Client: This site mixes charged side chains on helices with loops rich in proline and aromatic residues. How can one small binder suit both kinds of chemistry? The target is the SirB1 N-terminal domain-containing protein from Betaproteobacteria.

Target sequence: MPLTFSAPTPLGYFASLVQSDEHFPLLEAAASLGQDEEPTLDVQQVLDDVARLLKRVTARMPDEADDLTRLAILTQVFYKDLGFGVNANDYYAPENSYIFEVLRTRRGIPISLAVIWLELARALELNAQGISFPGHFLVKVALEGGLVVLDPLTGESLGLESLSERLSPFRDPADQSAAPDLDDGETPLGLYLQACPPRDMLARMLRNLKEIFRSQEDWPRMLQVQDRLVILLPEVWSERRDRGLVHAELGHVHEALQDLRHYLEAVPTGPDTVALRNRVSELSAL

Starting minibinder, 66 residues: MTEIEIYDALNLTRQYVEEFGDPELEKKFKEVEDMAYKGDPPEEVFKKFKEFLKFFKKKYKEKKAQ

Predicted structure:
Amino acid sequence: MPLTFSAPTPLGYFASLVQSDEHFPLLEAAASLGQDEEPTLDVQQVLDDVARLLKRVTARMPDEADDLTRLAILTQVFYKDLGFGVNANDYYAPENSYIFEVLRTRRGIPISLAVIWLELARALELNAQGISFPGHFLVKVALEGGLVVLDPLTGESLGLESLSERLSPFRDPADQSAAPDLDDGETPLGLYLQACPPRDMLARMLRNLKEIFRSQEDWPRMLQVQDRLVILLPEVWSERRDRGLVHAELGHVHEALQDLRHYLEAVPTGPDTVALRNRVSELSAL
Amino acid sequence: MTEIEIYDALNLTRQYVEEFGDPELEKKFKEVEDMAYKGDPPEEVFKKFKEFLKFFKKKYKEKKAQ
């Protein structure tokens, strides 16, 4: 029997990109999500397009710019000259989450804009990271003079008072401090500004798409998202359950049973396992 | 309360819990993560997370007082 090689599938390619947290290729992995919408998408062309944006930024850069100057020029070029921003007409359009669409339209959501912006910042040798800040994804840059926190929708800096106000819903109301310094010895600001690992940034992008497609009952597109979430987060059993349920909506009985039974082996008791076992019984009778 | 909001909260906290280095705190955080990973309702996960934050705040005060 002859051995054959075939080109990697989009999911096989994705699995290879995300197998390790070391040197996690965030922009490339995020760009690869677009293969679900455009099967002929050339991911390398998307990477080359970002490299061309970098050239627009470096064209404005003084030869010996310090990090604060590099940050200011990156921000000016990205949000003003290149016109990146929010899609005010359709914030929940799935196109706002695909890097190739964001590059074409200049419109995204906080996380998709942050992925592009952080790649440019890294290439400029800025110490920049994403933050899963409560209620709104942010970015931070470590500079010699301190930490700068930015809103990726606008590039505007956020001060201590603005950050403190955004945290109010997540604090105990009876224990609230009115002090502007969040490091008052009770709950340091550092707890709320920890870097978001690249794997978790990618998961957040996929979960945004999951919510959009689930709300639209677009099961075929939700299935593509669930395939990627199961590869990305194999220990998050709820993603396998959700893929099994999407398979069931599509009439994929064998695939649904495989996923749902695997979930029940990993999570044999829980809030919805009785209902889920009934669903498995119903599917098995088909 | 959304699944995204729960994971934002967990991701924000994970590295700091690890850097803090208290085994009891790490265990309590893992219990919250396990609820999310199993797909418990977001409201229940968030309730448990808020209880965890109160416990973390107490541990932080105890360490600072030393």
């Amino acid at each position: 029997m002859p051995l054959t090689f075939s080109a990697p599938t989009p999911l096989g390619y994705f699995a290879s990109l995300v197998q390790s947290d070391e040197h996690f290729p965030l922009l490339e992995a995020a760009a690869s999500l677009g293969q679900d919408e455009e099967p002929t998408l050339d991911v390398q062309q998307v990477l080359d397009d970002v490299a061309r944006l970098l050239k627009r930024v470096t064209a404005r850069m003084p030869d010996e710019a310090d990090d604060l100057t590099r940050l200011a020029i990156l921000t000016q070029v990205f949000y003003k000259d290149l016109g990146f921003g929010v899609n005010a007409n359709d914030y929940y359009a799935p196109e706002n989450s695909y890097i190739f669409e964001v590059l074409r339209t200049r419109r995204g959501i906080p996380i998709s804009l942050a992925v592009i912006w952080l790649e440019l910042a890294r290439a400029l040798e800025l110490n920049a990271q994403g933050i899963s800040f409560p209620g709104h994804f942010l970015v931070k840059v470590a500079l010699e003079g301190g930490l700068v926190v930015l809103d990726p929708l606008t590039g505007e800096s956020l001060g201590l008072e603005s950050l403190s106000e955004r945290l109010s819903p997540f604090r105990d109301p009876a224990d609230q401090s009115a002090a502007p310094d969040l490091d008052d010895g009770e709950t340091p600001l550092g707890l709320y500004l920890q870097a978001c690992p690249p794997r978790d940034m990618l998961a957040r992008m996929l979960r945004n798409l999951k919510e959009i497609f689930r709300s639209q009952e677009d099961w075929p597109r939700m299935l593509q998202v669930q395939d990627r979430l199961v590869i990305l987060l194999p220990e998050v059993w709820s993603e396998r359950r959700d893929r099994g349920l999407v398979h069931a909506e599509l009439g994929h009985v064998h695939e649904a049973l495989q996923d749902l039974r695997h979930y029940l082996e990993a999570v044999p008791t829980g809030p919805d396992t009785v209902a889920l076992r009934n669903r498995v019984s119903e599917l098995s009778a088909l | 309360m959304t699944e995204i909001e729960i994971y934002d909260a967990l991701n924000l906290t994970r590295q700091y819990v690890e850097e803090f280095g208290d085994p009891e705190l790490e265990k309590k955080f893992k219990e919250v993560e396990d609820m999310a990973y199993k797909g418990d309702p977001p409201e229940e996960v968030f309730k448990k997370f808020k209880e965890f934050l109160k416990f973390f705040k107490k541990k932080y005060k105890e360490k600072k007082a030393q």

Consultant: We can compare variants to see. Every structure and outcome here is a structural model's prediction, plausible but unconfirmed by measurement.

Client: Is the binder mutation E3→S a gain, a loss or neutral for binding?

Consultant: A large predicted loss. E3, in the first helix, lies against target R207 and forms a salt bridge with K210, despite the acidic E239 and D242 nearby. The mutant cannot be placed reliably, perhaps because serine lacks the necessary charge and reach.

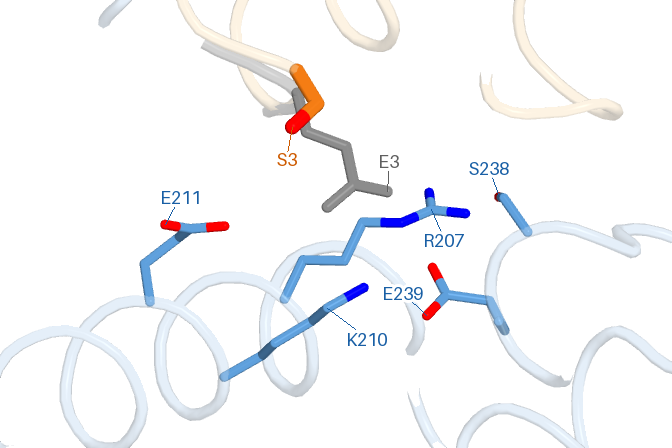
E3→S near target R207 and K210, with the old side chain gray, the new one orange and target residues blue. These views use one predicted model apiece and draw its polar contacts as dashes; only those that persist from model to model count as bonds in the text.

Client: Would you expect L12→Q to help the binder engage?

Consultant: No, it should hinder engagement severely. L12, also in the first helix, nestles against target S132, P134 and Y192. No dependable pose emerges with glutamine, whose polar amide probably suits those rings poorly.

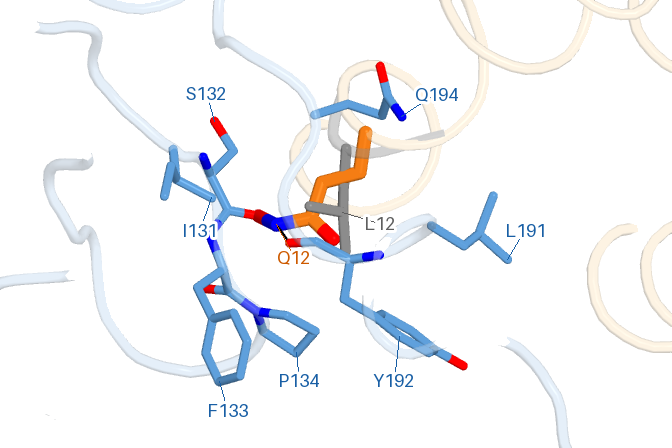
L12→Q beside target S132, P134 and Y192.

Client: Where does L12→F/Y16→Q stand relative to the best design so far?

Consultant: It is predicted to fall behind the starting design. Besides replacing the leucine, it removes a first-helix tyrosine that rests on target L191 and Q194. The new contacts are uncertain, and either mutation could contribute.

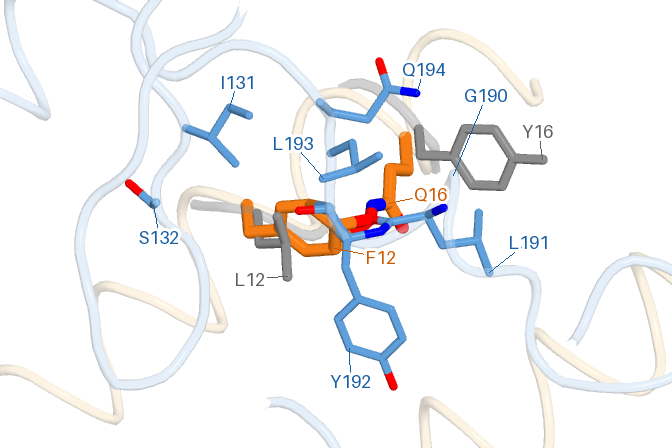
L12→F/Y16→Q with target S132, L191, Y192 and Q194.

Client: Where does L12→F alone land?

Consultant: Below the starting design in the predictions, again without a reliable pose. Phenylalanine is hydrophobic too, so I infer that the patch around target P134 and Y192 also prefers leucine's size and shape.

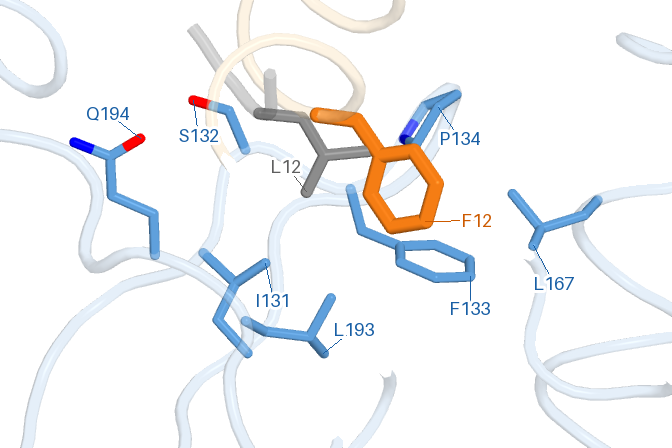
L12→F near target S132, F133 and P134.

Client: Imagine changing only D40→Y. How would affinity compare?

Consultant: Predicted affinity is much higher, and this becomes the best design so far. In the loop after the binder's second helix, aspartate touches target P271, whereas tyrosine covers G270 as well. A ring may suit that surface better, though binder P41, Y60 and K61 lose some packing.

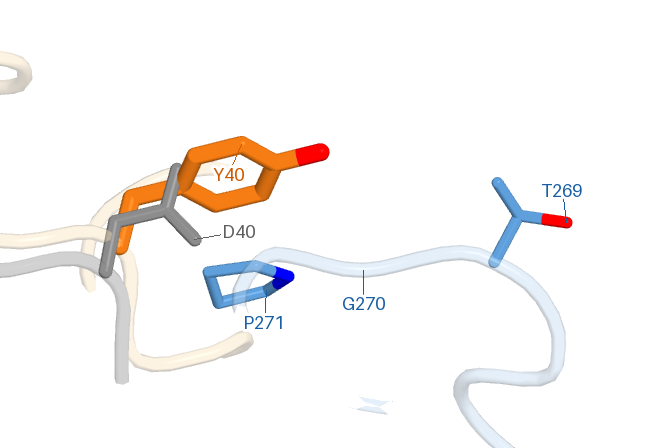
D40→Y beside target G270 and P271.

Client: Is Y40→D/A65→K an upgrade or a downgrade?

Consultant: A large predicted downgrade, so Y40 stays. Aspartate gives up target G270, while position 65, in the binder's third helix, has no lasting contact either way. That points toward the reversal, without isolating it.

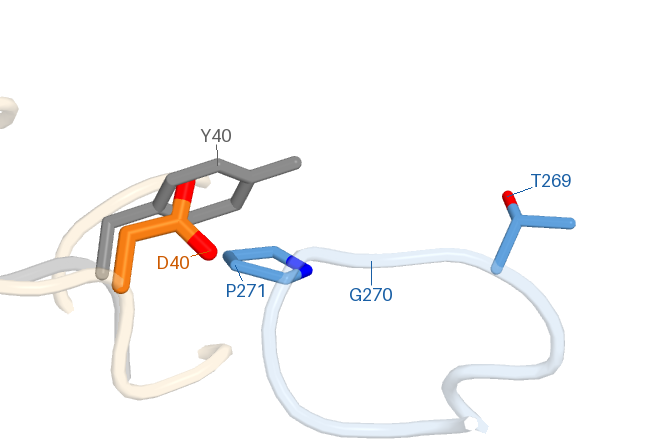
Y40→D near target T269, G270 and P271.

Client: How would you label N11→S/T13→A: gain, loss or neutral?

Consultant: A predicted gain, and both first-helix mutations carry forward. Asparagine merely rests against target D200, while serine adds a hydrogen bond. Position 13 only grazes target L191 before and after. Binder L12 and Q15 also gain contacts with target Q194 and P197, respectively. Smaller side chains may let the helix settle better, but neither mutation can take sole credit.

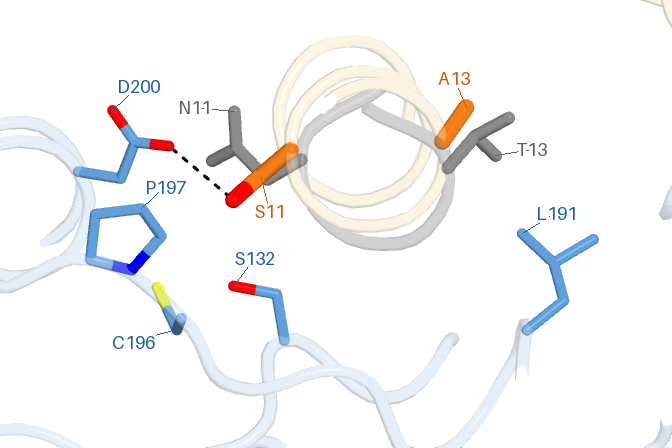
N11→S/T13→A with target L191, P197 and D200.

Client: Should S11→K/Y37→W help engagement?

Consultant: No, it is expected to hinder it greatly. Lysine trades the hydrogen bond to target D200 for a salt bridge. In the second helix, tryptophan keeps tyrosine's contact with target V236 and its backbone hydrogen bonds to W237 and S238. However, binder E3 loses target R207 and K210, suggesting that added bulk shifts the binder.

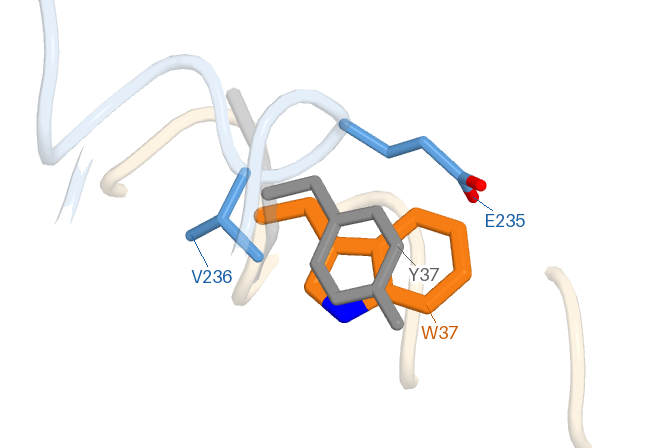
Y37→W beside target E235 and V236.

Client: Where does D8→I/Y37→K stand against the best design so far?

Consultant: Far behind in the predictions, with no trustworthy placement. Isoleucine cannot supply the salt bridge from the first helix's D8 to target R204, and lysine removes the ring lying against target V236. Either loss might be responsible.

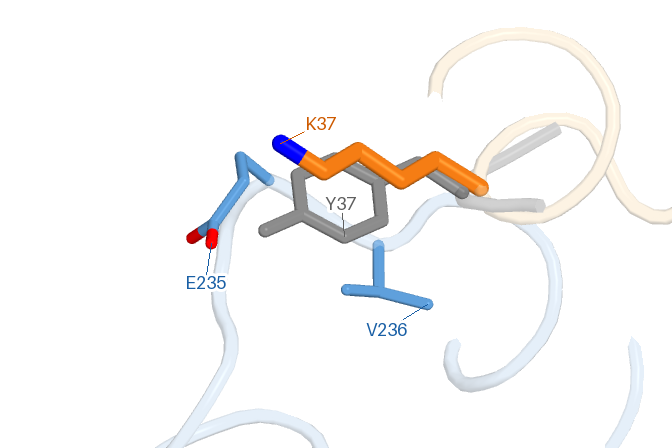
Y37→K beside target E235 and V236.

Client: Where does S11→V/G39→Y land?

Consultant: Far below the best design so far, as modelled, and its pose is unresolved. Valine lacks the hydroxyl that bonds to target D200. The binder's loop residue G39 makes a backbone hydrogen bond to target R241, possibly in a geometry that favors glycine. The two effects cannot be separated here.

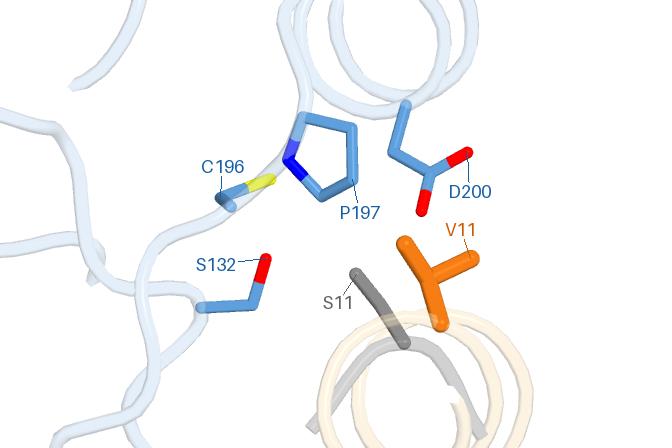
S11→V laid onto the earlier design's pose, near target P197 and D200.

Client: Suppose the only difference is I4→H/E5→L. What happens to affinity?

Consultant: Computed affinity is much lower. In the first helix, I4 fits against target R204, R207 and N208, whereas histidine just brushes E211. Binder E3 also slips off target R207. Leucine keeps E5's contact with target F170 and adds P134, which apparently cannot compensate.

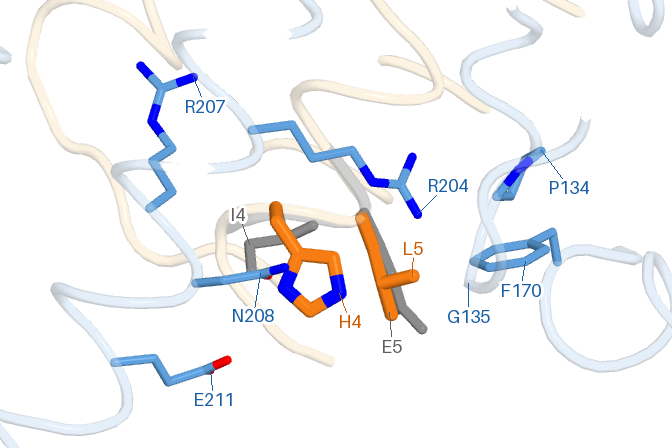
I4→H/E5→L among target P134, F170, R204, R207 and N208.

Client: Would you call P41→V/K50→Q an upgrade or a downgrade?

Consultant: Neither; it is a predicted sideways move and is not kept. In the binder's loop, valine loses a contact with target P271 that proline makes in the best design so far. In the third helix, glutamine skims target P173, where lysine has no steady partner. Both contacts seem peripheral.

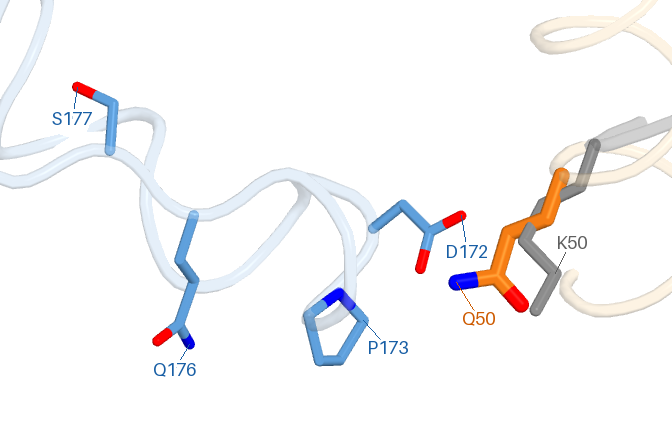
K50→Q near target D172 and P173.

Client: Gain, loss or neutral for A9→F?

Consultant: A predicted gain, making this the best design so far. Alanine makes no consistent contact from the first helix, but phenylalanine reaches target P134, F170, P180 and Y192, probably filling a hydrophobic hollow. Binder D8 gains a hydrogen bond to target S132 and contacts with F133 and P134, while binder S11 loses its packing against target D200.

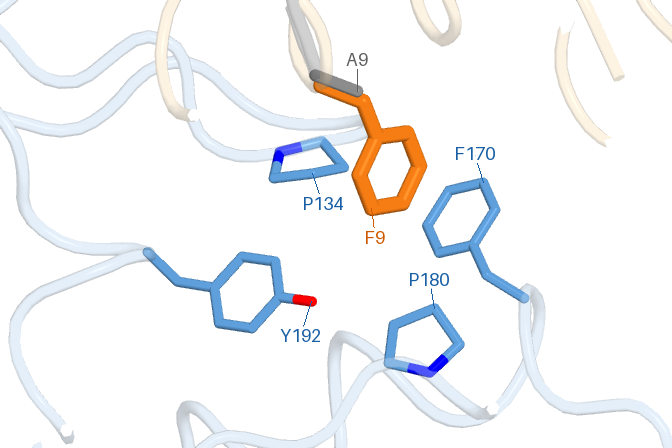
A9→F among target P134, F170, P180 and Y192.

Client: Do you expect D8→E/Y16→R to help?

Consultant: No, it should hinder engagement. Glutamate keeps the bonds to target R204 and the G135 backbone, but loses the S132 hydrogen bond and the F133 contact. Arginine pairs with target D183, yet abandons tyrosine's contacts with P188, G190 and L191. Binder E3, I4 and F9 lose some packing too. The new salt bridge seems insufficient to offset the poorer fit.

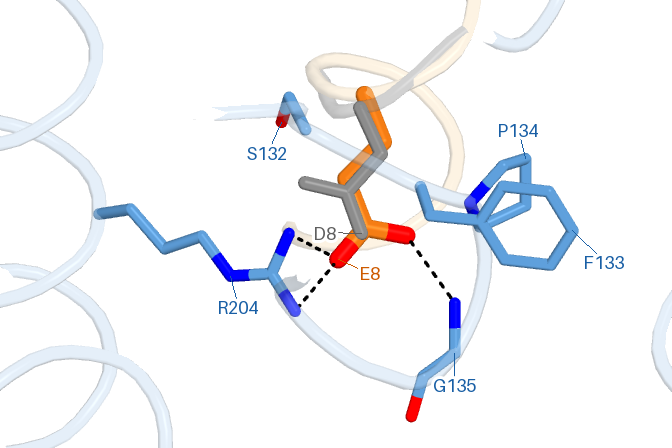
D8→E with target S132, G135 and R204.

Client: Where does Y40→D alone stand relative to the best design so far?

Consultant: Level with it in the predictions, so Y40 is retained. Aspartate loses target G270 and hardly reaches P271. The contacts do not explain why this matters so little when D40→Y brings such a large gain earlier. Perhaps the remodelled first helix makes the loop less important.

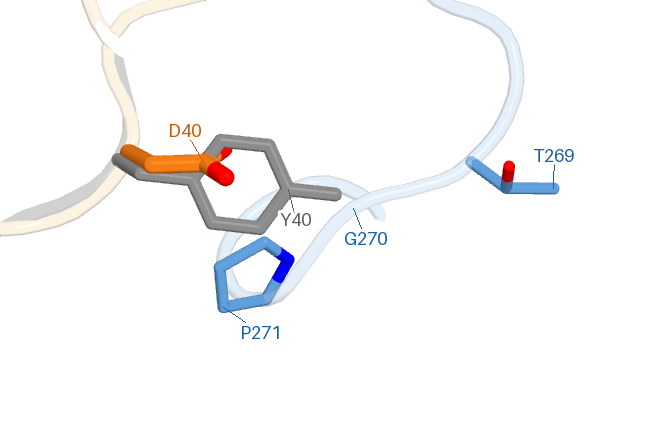
Y40→D beside target G270 and P271.

Client: Which design ranks highest overall?

Consultant: The one carrying A9→F/N11→S/T13→A/D40→Y. It is predicted to bind far better than the start, with a confidently modelled interface.

Its sequence: MTEIEIYDFLSLARQYVEEFGDPELEKKFKEVEDMAYKGYPPEEVFKKFKEFLKFFKKKYKEKKAQ

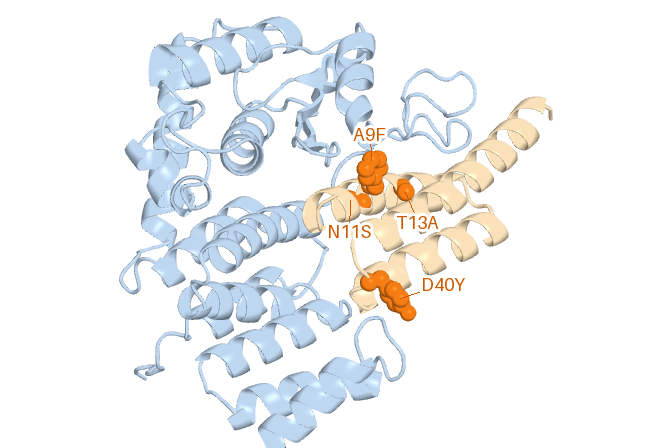
The whole final complex, with the target pale blue, the binder pale orange and side chains that differ from the start as orange spheres.

Client: What does this target want from a binder?

Consultant: The predictions favor a first helix that matches both charge and shape. Its nonpolar positions are I4 against target R204 and R207, an aromatic F9 among the target's prolines and rings, and leucine at 12. Among its polar positions, E3, D8 and R14 pair with target K210, R204 and D200, respectively, and a small S11, favored together with A13, hydrogen bonds to D200.

Around that core, the preferred design keeps Y16 against target L191 and the backbone hydrogen bonds from binder residues 37 to 39. Tyrosine at 40 helps in some backgrounds. The predictions argue against serine at 3 and against glutamine or phenylalanine at 12. Less certainly, because those mutations come in pairs, they discourage replacing I4, D8 or G39, enlarging S11, or giving up packing for an extra salt bridge.